The starting design was an 88-residue minibinder set against the 2,3-diphosphoglycerate-dependent phosphoglycerate mutase of Vallitalea. None of the binders described here was made or assayed, and all structures and binding effects are computed predictions.

Target sequence: MNFILIRHGETHANVEKRIYGVSHSPFTDHGKQQIKGILQYIQHKSVDCIYTSPMERTQVMASEMVKHLGVSLEVVYALGEMNYGIFEGLTPDEAMDKYPKEYVLFMKEYEAYVIPNGENSMDFDQRVMSFLDKIKDEEGTCICVTHGGVMRIAVMHLLGLSSEERWHFKIEPGMIMELEYNKGYGRLIHMITPY

Starting binder sequence: QFNMSKSELDDELLELMEKEMKKASSADELEKVMRKYEDFLIDELGITEKQFEKKLDKFLKPYEKWKKGKDPVDSFDLDMMFIFIIMR

This is the structural model for those sequences.
């Protein structure tokens, strides 16, 4: 499978430095420009299908891509960003001030700690990797419209990197990552900001 | 009661350190915070001083050009880098 992974455009939550996974945040003017650049980049690509995170900010983009590409679109729960539960909509400073015990546990026991009303990093990683494993050996090219955390999992998993190595990849809003996966061997082909 | 478990004291130190990291406005200030808490982190992680120096170098490297008066670093990105480089 050839993967075209797309991080949604910049939202107000990104500019305000808020923790968001499942919470709604509208695009900034810059985010709208990023979306236009992305649509222009992919409009001439040979693509067989589009997968999207269930979040509004990804589905809006994926719906516009369908208009240009005329391929199937599937909403995939597994492509959703980590659910940060009680931290959703807060800056890290606000989260530490309001929930100091929970934020310290999140820092100490990141993988195993289930954030109240959210998920842990281990379950987040597993749902993303399980979806990728279902499709990685299929023929063709897919677009996945998703989030920074999900794209770090995808590059780590498909390239066979260790968990901590995912943080070598700085994934900005509106970035495209093109990965090639063939029978157990993944390659990073492009990291592009087409705006 | 006047007794705190070691676990509760260690959690308070980690909270204080994180809050001080967020107040840093340069790579030099960030390094000063990490050095202030060096002995705590060595003990918490069960690592050697040499292992801590290697982790610290990796943690500071992305920020080494960050000078006072420049735009602040993303504080969530900083916490995630701390979790994955220092605490892991």
């Amino acid at each position: 499978m050839n993967f075209i992974l797309i991080r949604h455009g910049e939202t107000h939550a990104n500019v305000e430095k808020r923790i968001y996974g499942v919470s709604h945040s509208p695009f900034t003017d810059h985010g709208k420009q990023q979306i236009k650049g992305i649509l222009q980049y992919i409009q001439h690509k040979s693509v067989d299908c589009i997968y999207t995170s269930p979040m509004e900010r990804t589905q809006v983009m994926a719906s516009e891509m369908v208009k240009h590409l005329g391929v199937s679109l599937e909403v995939v729960y597994a492509l959703g960003e980590m659910n940060y539960g009680i931290f959703e909509g807060l800056t890290p400073d606000e989260a530490m001030d309001k929930y100091p015990k929970e934020y310290v546990l999140f820092m100490k026991e990141y993988e195993a700690y289930v954030i109240p009303n959210g998920e842990n990093s281990m379950d987040f990683d597993q749902r993303v990797m399980s979806f990728l494993d279902k499709i990685k050996d299929e023929e063709g090219t897919c677009i996945c419209v998703t989030h920074g955390g999900v794209m770090r999992i995808a590059v780590m998993h498909l390239l066979g990197l260790s968990s901590e190595e995912r943080w070598h990849f700085k994934i900005e809003p509106g970035m495209i990552m093109e990965l090639e996966y063939n029978k157990g061997y993944g390659r990073l082909i492009h990291m592009i900001t087409p705006y | 009661q006047f007794n705190m478990s070691k676990s509760e004291l260690d959690d308070e130190l980690l909270e204080l350190m994180e809050k001080e990291m967020k107040k840093a406005s340069s790579a030099d200030e960030l390094e000063k915070v990490m050095r202030k808490y060096e002995d705590f982190l060595i003990d918490e992680l069960g690592i050697t001083e040499k292992q801590f120096e290697k982790k610290l170098d990796k943690f500071l490297k992305p920020y080494e050009k960050w000078k006072k008066g420049k735009d602040p670093v993303d504080s969530f990105d900083l916490d995630m880098m701390f979790i994955f480089i220092i605490m892991r």

The binder rested mainly on its first and fourth helices. Helix 1 lay across target M96, V104 and M107, with salt bridges to target D93, D97 and K108. Helix 4 pressed its F76, M80, I83 and F84 against a largely aromatic surface that included target F106, Y110 and W167. At the end of the binder chain, R88 paired with target E111.

Each design was made from the parent sequence, meaning the best one found up to that point, and was compared with it.

## Design 1: W66->Y

Binder W66 sat in a loop and had no lasting contact with the target. Replacing it with tyrosine was predicted to weaken binding, and the edit was dropped.

The tyrosine only grazed target K17. Contacts shifted elsewhere, with some gained and others lost, including the salt bridge from binder K19 to target D97. The contacts at the edited site did not explain the result.

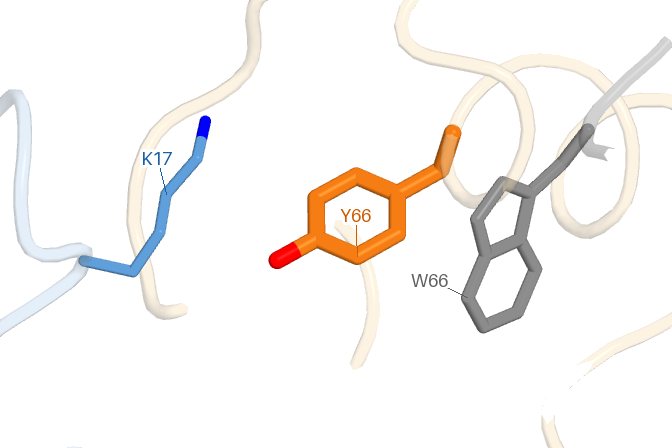
W66->Y near target K17, with the old binder laid onto the new pose, the old side chain in gray, the new one in orange and the target in blue. Here and below, any dashes link polar atoms that lie close in one sampled model; the text follows the consensus of the predictions, so the two can differ.

## Design 2: D11->F + I83->V

In helix 1, binder D11 touched target V104 and formed a salt bridge with target K108. In helix 4, I83 lay against target F106, M107 and Y110. Together the edits were predicted to weaken binding greatly, and neither was kept.

The variant could not be placed reliably on the target. Losing a charge pair and shortening a hydrophobic side chain could each have been costly, but their effects could not be separated.

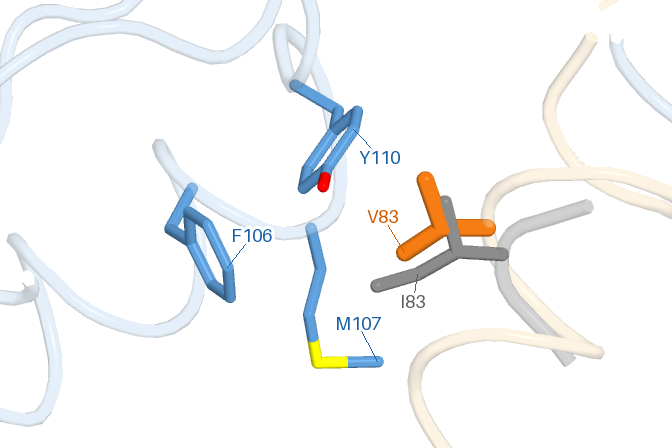
I83->V beside target F106, M107 and Y110.

## Design 3: S75->E + D79->E

Both edits fell in helix 4, where binder S75 brushed target P92, and binder D79 leaned on target Y103 and hydrogen-bonded to it. The prediction was for much weaker binding, so the starting design remained the parent sequence.

No dependable pose emerged. A longer acid at position 79 may have spoiled the hydrogen bond, or the added bulk and charge at 75 may have fitted poorly.

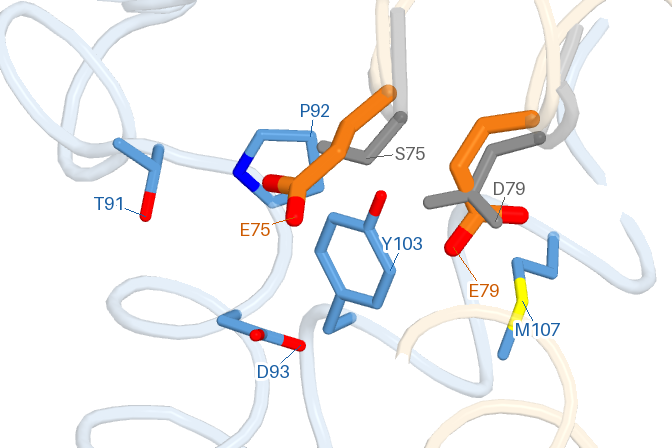
S75->E + D79->E with target T91, P92, D93, Y103 and M107.

## Design 4: E18->S

Binder E18, in helix 1, lay against target M96 and M107. Serine here was predicted to strengthen binding, and the edit entered the parent sequence.

S18 still touched target M107, though no longer M96. Methionines offer a carboxylate little to compensate for the water it sheds, so a small, neutral residue probably suited this nonpolar patch better.

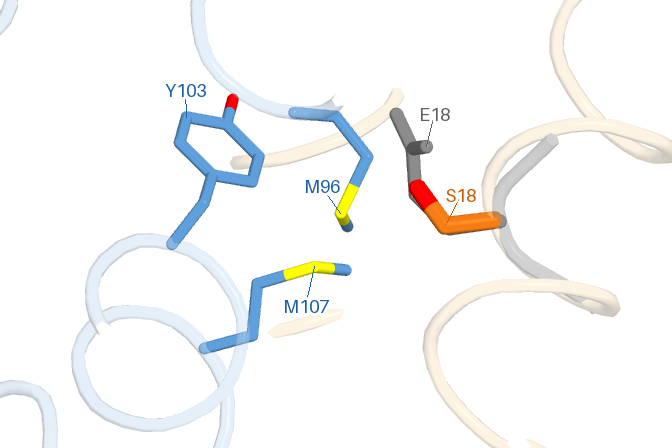
E18->S among target M96, Y103 and M107.

## Design 5: E44->T + I83->L

Binder E44 reached from helix 2 to form a salt bridge with target K108, while binder I83 rested on target M107 and Y110. This pair of edits was predicted to weaken binding sharply and was discarded.

The binder's position became uncertain. Threonine cannot supply the charge pair, and leucine branches differently from isoleucine despite its equal size. Either change may have mattered, since I83 had again been edited together with a partner of target K108.

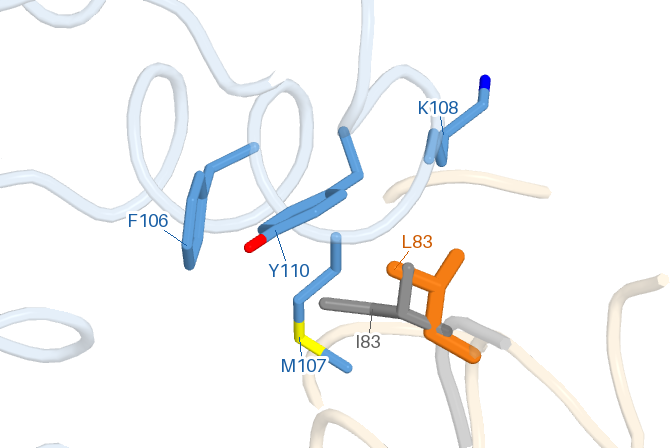
I83->L beside target F106, M107, K108 and Y110.

## Design 6: D79->R

Binder D79, the hydrogen-bond partner of target Y103, was now edited alone. Predicted binding weakened greatly, and the aspartate stayed.

There was no trustworthy pose to inspect. Aspartate is short and can accept a hydrogen bond from a tyrosine hydroxyl, whereas arginine is long, positive and a donor. The site probably could not accommodate that change in size and chemistry.

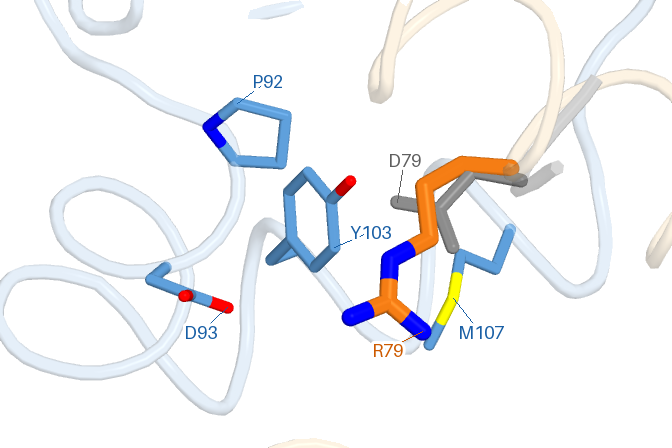
D79->R with target P92, D93, Y103 and M107.

## Design 7: F84->A

The ring of binder F84, in helix 4, contacted target Y110, E164, R166 and W167. Cutting it back to alanine was predicted to weaken binding, and the parent sequence was unchanged.

A84 reached only target W167, and the salt bridge between binder D74 and target K17 also disappeared. A methyl group presumably left bare much of the surface that the ring had covered.

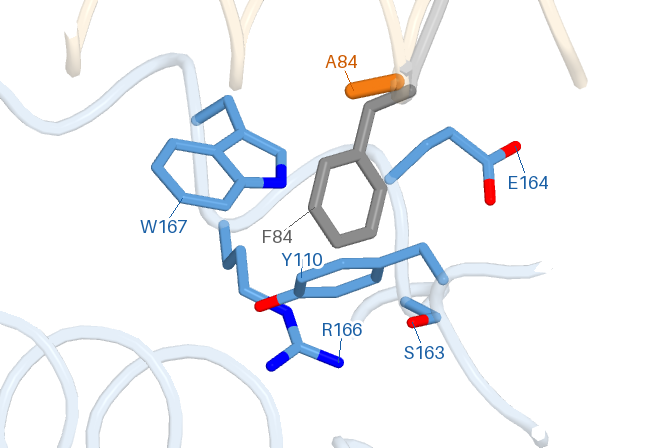
F84->A with target Y110, S163, E164, R166 and W167.

## Design 8: D77->W + R88->K

Binder D77, in helix 4, made only glancing contact with target W167. The terminal R88 lay against target E111 in a salt bridge. The combination was predicted to weaken binding severely and was not carried forward.

The complex had no well-defined arrangement. Tryptophan replaced a small acid with a bulky ring, while lysine kept the positive charge but lacked arginine's reach and broad hydrogen-bonding group. Neither edit could be singled out as the cause.

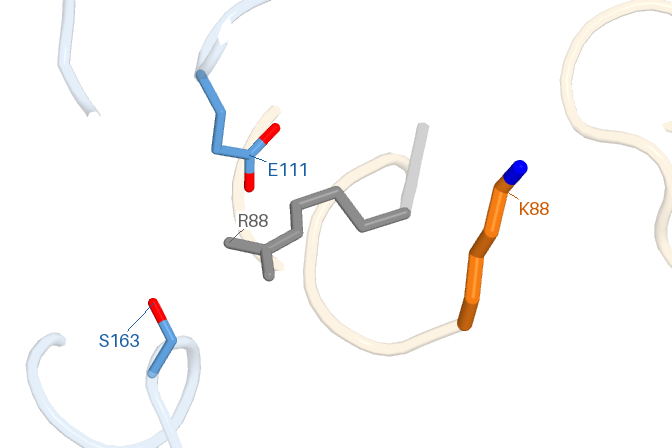
R88->K near target E111 and S163, with the variant laid onto the earlier design's pose.

## Design 9: D77->V

Here binder D77, at the edge of target W167, was the only residue changed. Valine was predicted to weaken binding by a wide margin, leaving the parent sequence as it was.

The variant had no reliable placement, and the faint original contact did not account for so large an effect. The position may have needed a polar or negative side chain, or the beta-branched valine may have unsettled the helix.

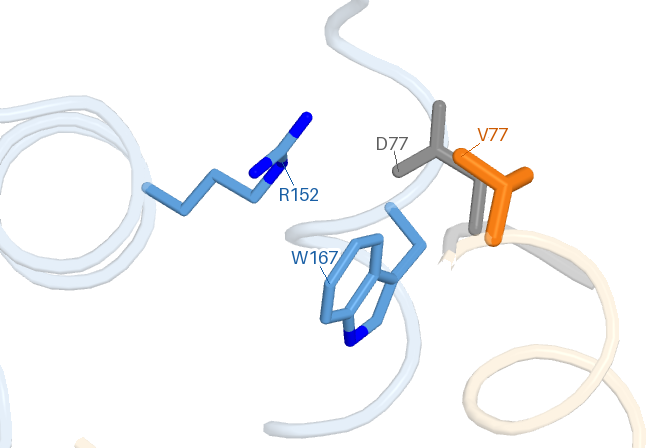
D77->V near target R152 and W167, with the variant laid onto the earlier design's pose.

## Design 10: K19->E

Binder K19, in helix 1, lay along target M96 and formed a salt bridge with target D97. With its charge reversed, binding was predicted to be far weaker, and the lysine was retained.

E19 sat close to target D97, so an attractive pair had become a pair of like charges. Repulsion from this acidic stretch of the target was the likely cause.

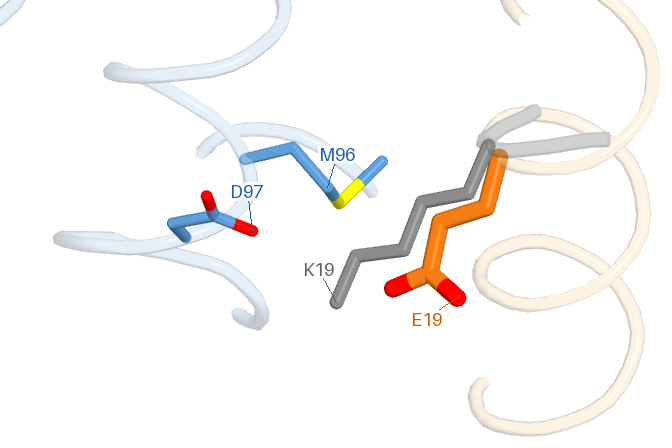
K19->E beside target M96 and D97.

## Design 11: R88->Y

Binder R88, the salt-bridge partner of target E111, was exchanged for tyrosine. The edit was predicted to weaken binding and was set aside.

Y88 still lay against target E111 and made a hydrogen bond to it. A neutral hydroxyl apparently replaced only part of what the charged group had provided.

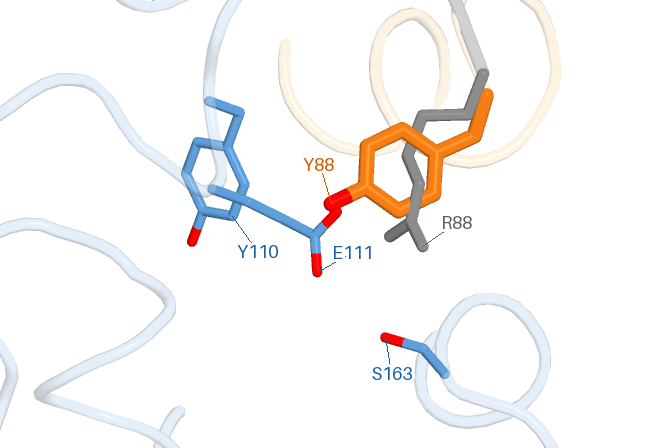
R88->Y with target Y110, E111 and S163.

## Design 12: R88->H

Histidine was next to replace binder R88 opposite target E111. Weaker binding was predicted, and arginine stayed in the parent sequence.

Like tyrosine, H88 touched target E111 and hydrogen-bonded to it, while binder F84 lost contact with target E164. Histidine is mostly uncharged at neutral pH, so the result again suggested that the charge pair was worth more than a hydrogen bond alone.

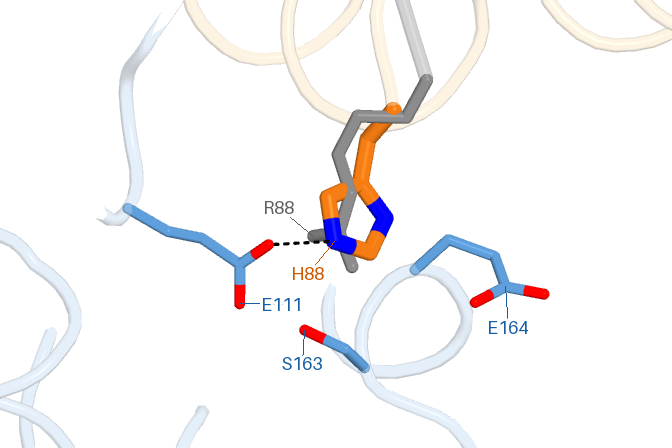
R88->H with target E111, S163 and E164.

## Design 13: E15->Y + D77->E

Binder E15, in helix 1, touched target M96, and binder D77 only skimmed target W167. These edits were predicted to strengthen binding, and both joined E18->S in the parent sequence.

Y15 spread over target M96, P100 and V104 and hydrogen-bonded to target D97. E77 settled against target W167 and formed a salt bridge with target K170. Elsewhere, binder S18 and K22 gained contact with target M96 and binder K19 paired with target D93, while binder S75 drew away from target P92.

Tyrosine plausibly suited a nonpolar patch with an acidic rim. Glutamate kept the charge that valine and tryptophan had removed, and added reach. How the gain was divided between the edits remained unknown.

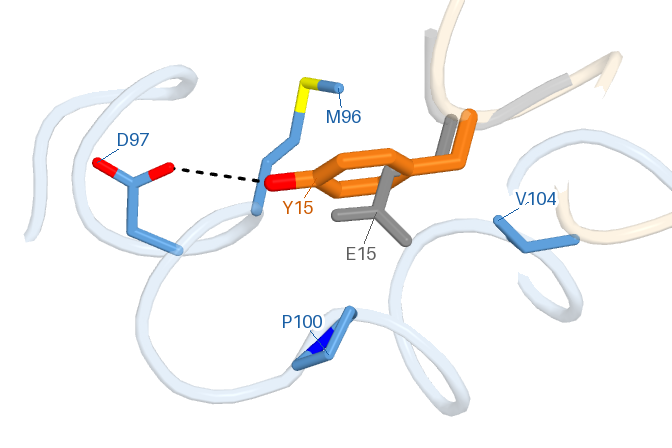
E15->Y with target M96, D97, P100 and V104.

## Design 14: R88->F

In the new parent sequence, binder R88 still formed its salt bridge with target E111. Phenylalanine in its place was predicted to weaken binding greatly and was not adopted.

No pose could be assigned with confidence. Phenylalanine offers a carboxylate neither a positive charge nor a side-chain hydrogen bond, which may explain a larger loss than with tyrosine or histidine, although those were tried in an earlier parent sequence.

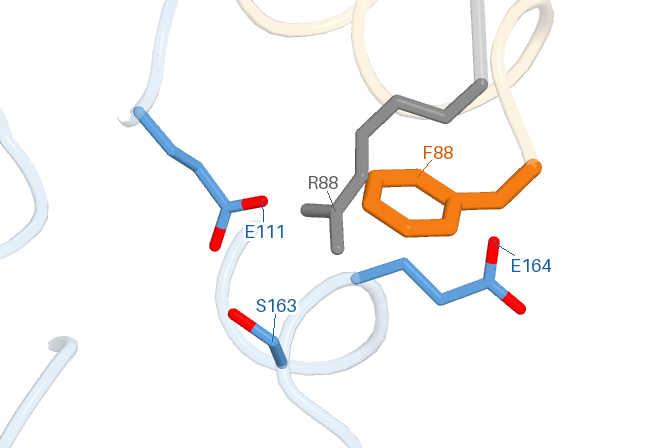
R88->F with target E111, S163 and E164.

## Design 15: K22->H

Binder K22, in helix 1, had begun as a salt-bridge partner of target D93, but by now lay against target P92 and M96. The change to histidine was predicted to strengthen binding and was kept.

H22 rested on target D93 and hydrogen-bonded to it, and binder S75 regained contact with target P92. With binder K19 already supplying a countercharge to that aspartate, a compact hydrogen-bonding ring may have fitted better than another flexible lysine.

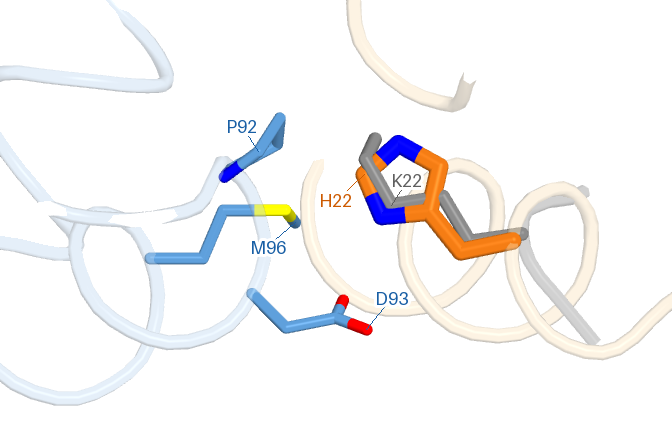
K22->H beside target P92, D93 and M96.

## The final design

The best design overall was design 15, which carried E15->Y + E18->S + K22->H + D77->E. It was predicted to bind far more strongly than the starting design, and its interface was modelled with confidence.

Final binder sequence: QFNMSKSELDDELLYLMSKEMHKASSADELEKVMRKYEDFLIDELGITEKQFEKKLDKFLKPYEKWKKGKDPVDSFELDMMFIFIIMR

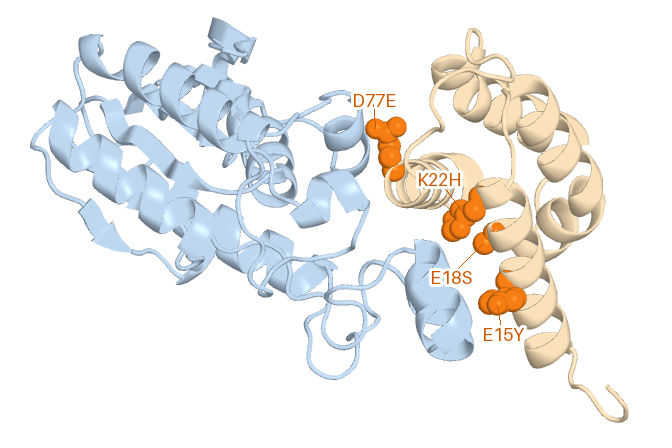
The whole final complex, with the target in pale blue, the binder in pale orange and the side chains that differ from the start as orange spheres.

## What the predictions favored

Along binder helix 1, the predictions favored neutral side chains over the target's methionines and complementary polar groups beside its aspartates. That meant a small residue at 18, a positive charge at 19 facing target D93 and D97, and a hydrogen-bonding histidine at 22. Tyrosine at 15 covered target M96, P100 and V104, though its benefit was seen only together with glutamate at 77.

On helix 4 and beyond, they favored an acid at 77 long enough to reach target K170, aspartate at 79 for target Y103, a large ring at 84 against target Y110 and W167, and arginine at 88 for target E111. Binder F76, M80, F82 and I83 completed the hydrophobic face, and binder D11 paired with target K108, but none of these was edited alone.

The changes to avoid, by these predictions, were an acid at binder position 18 or 19, valine at 77, arginine at 79, removal of the ring at 84, and a neutral ring at 88, especially one unable to hydrogen-bond. Tryptophan was also favored over tyrosine at 66, for reasons the contacts did not reveal.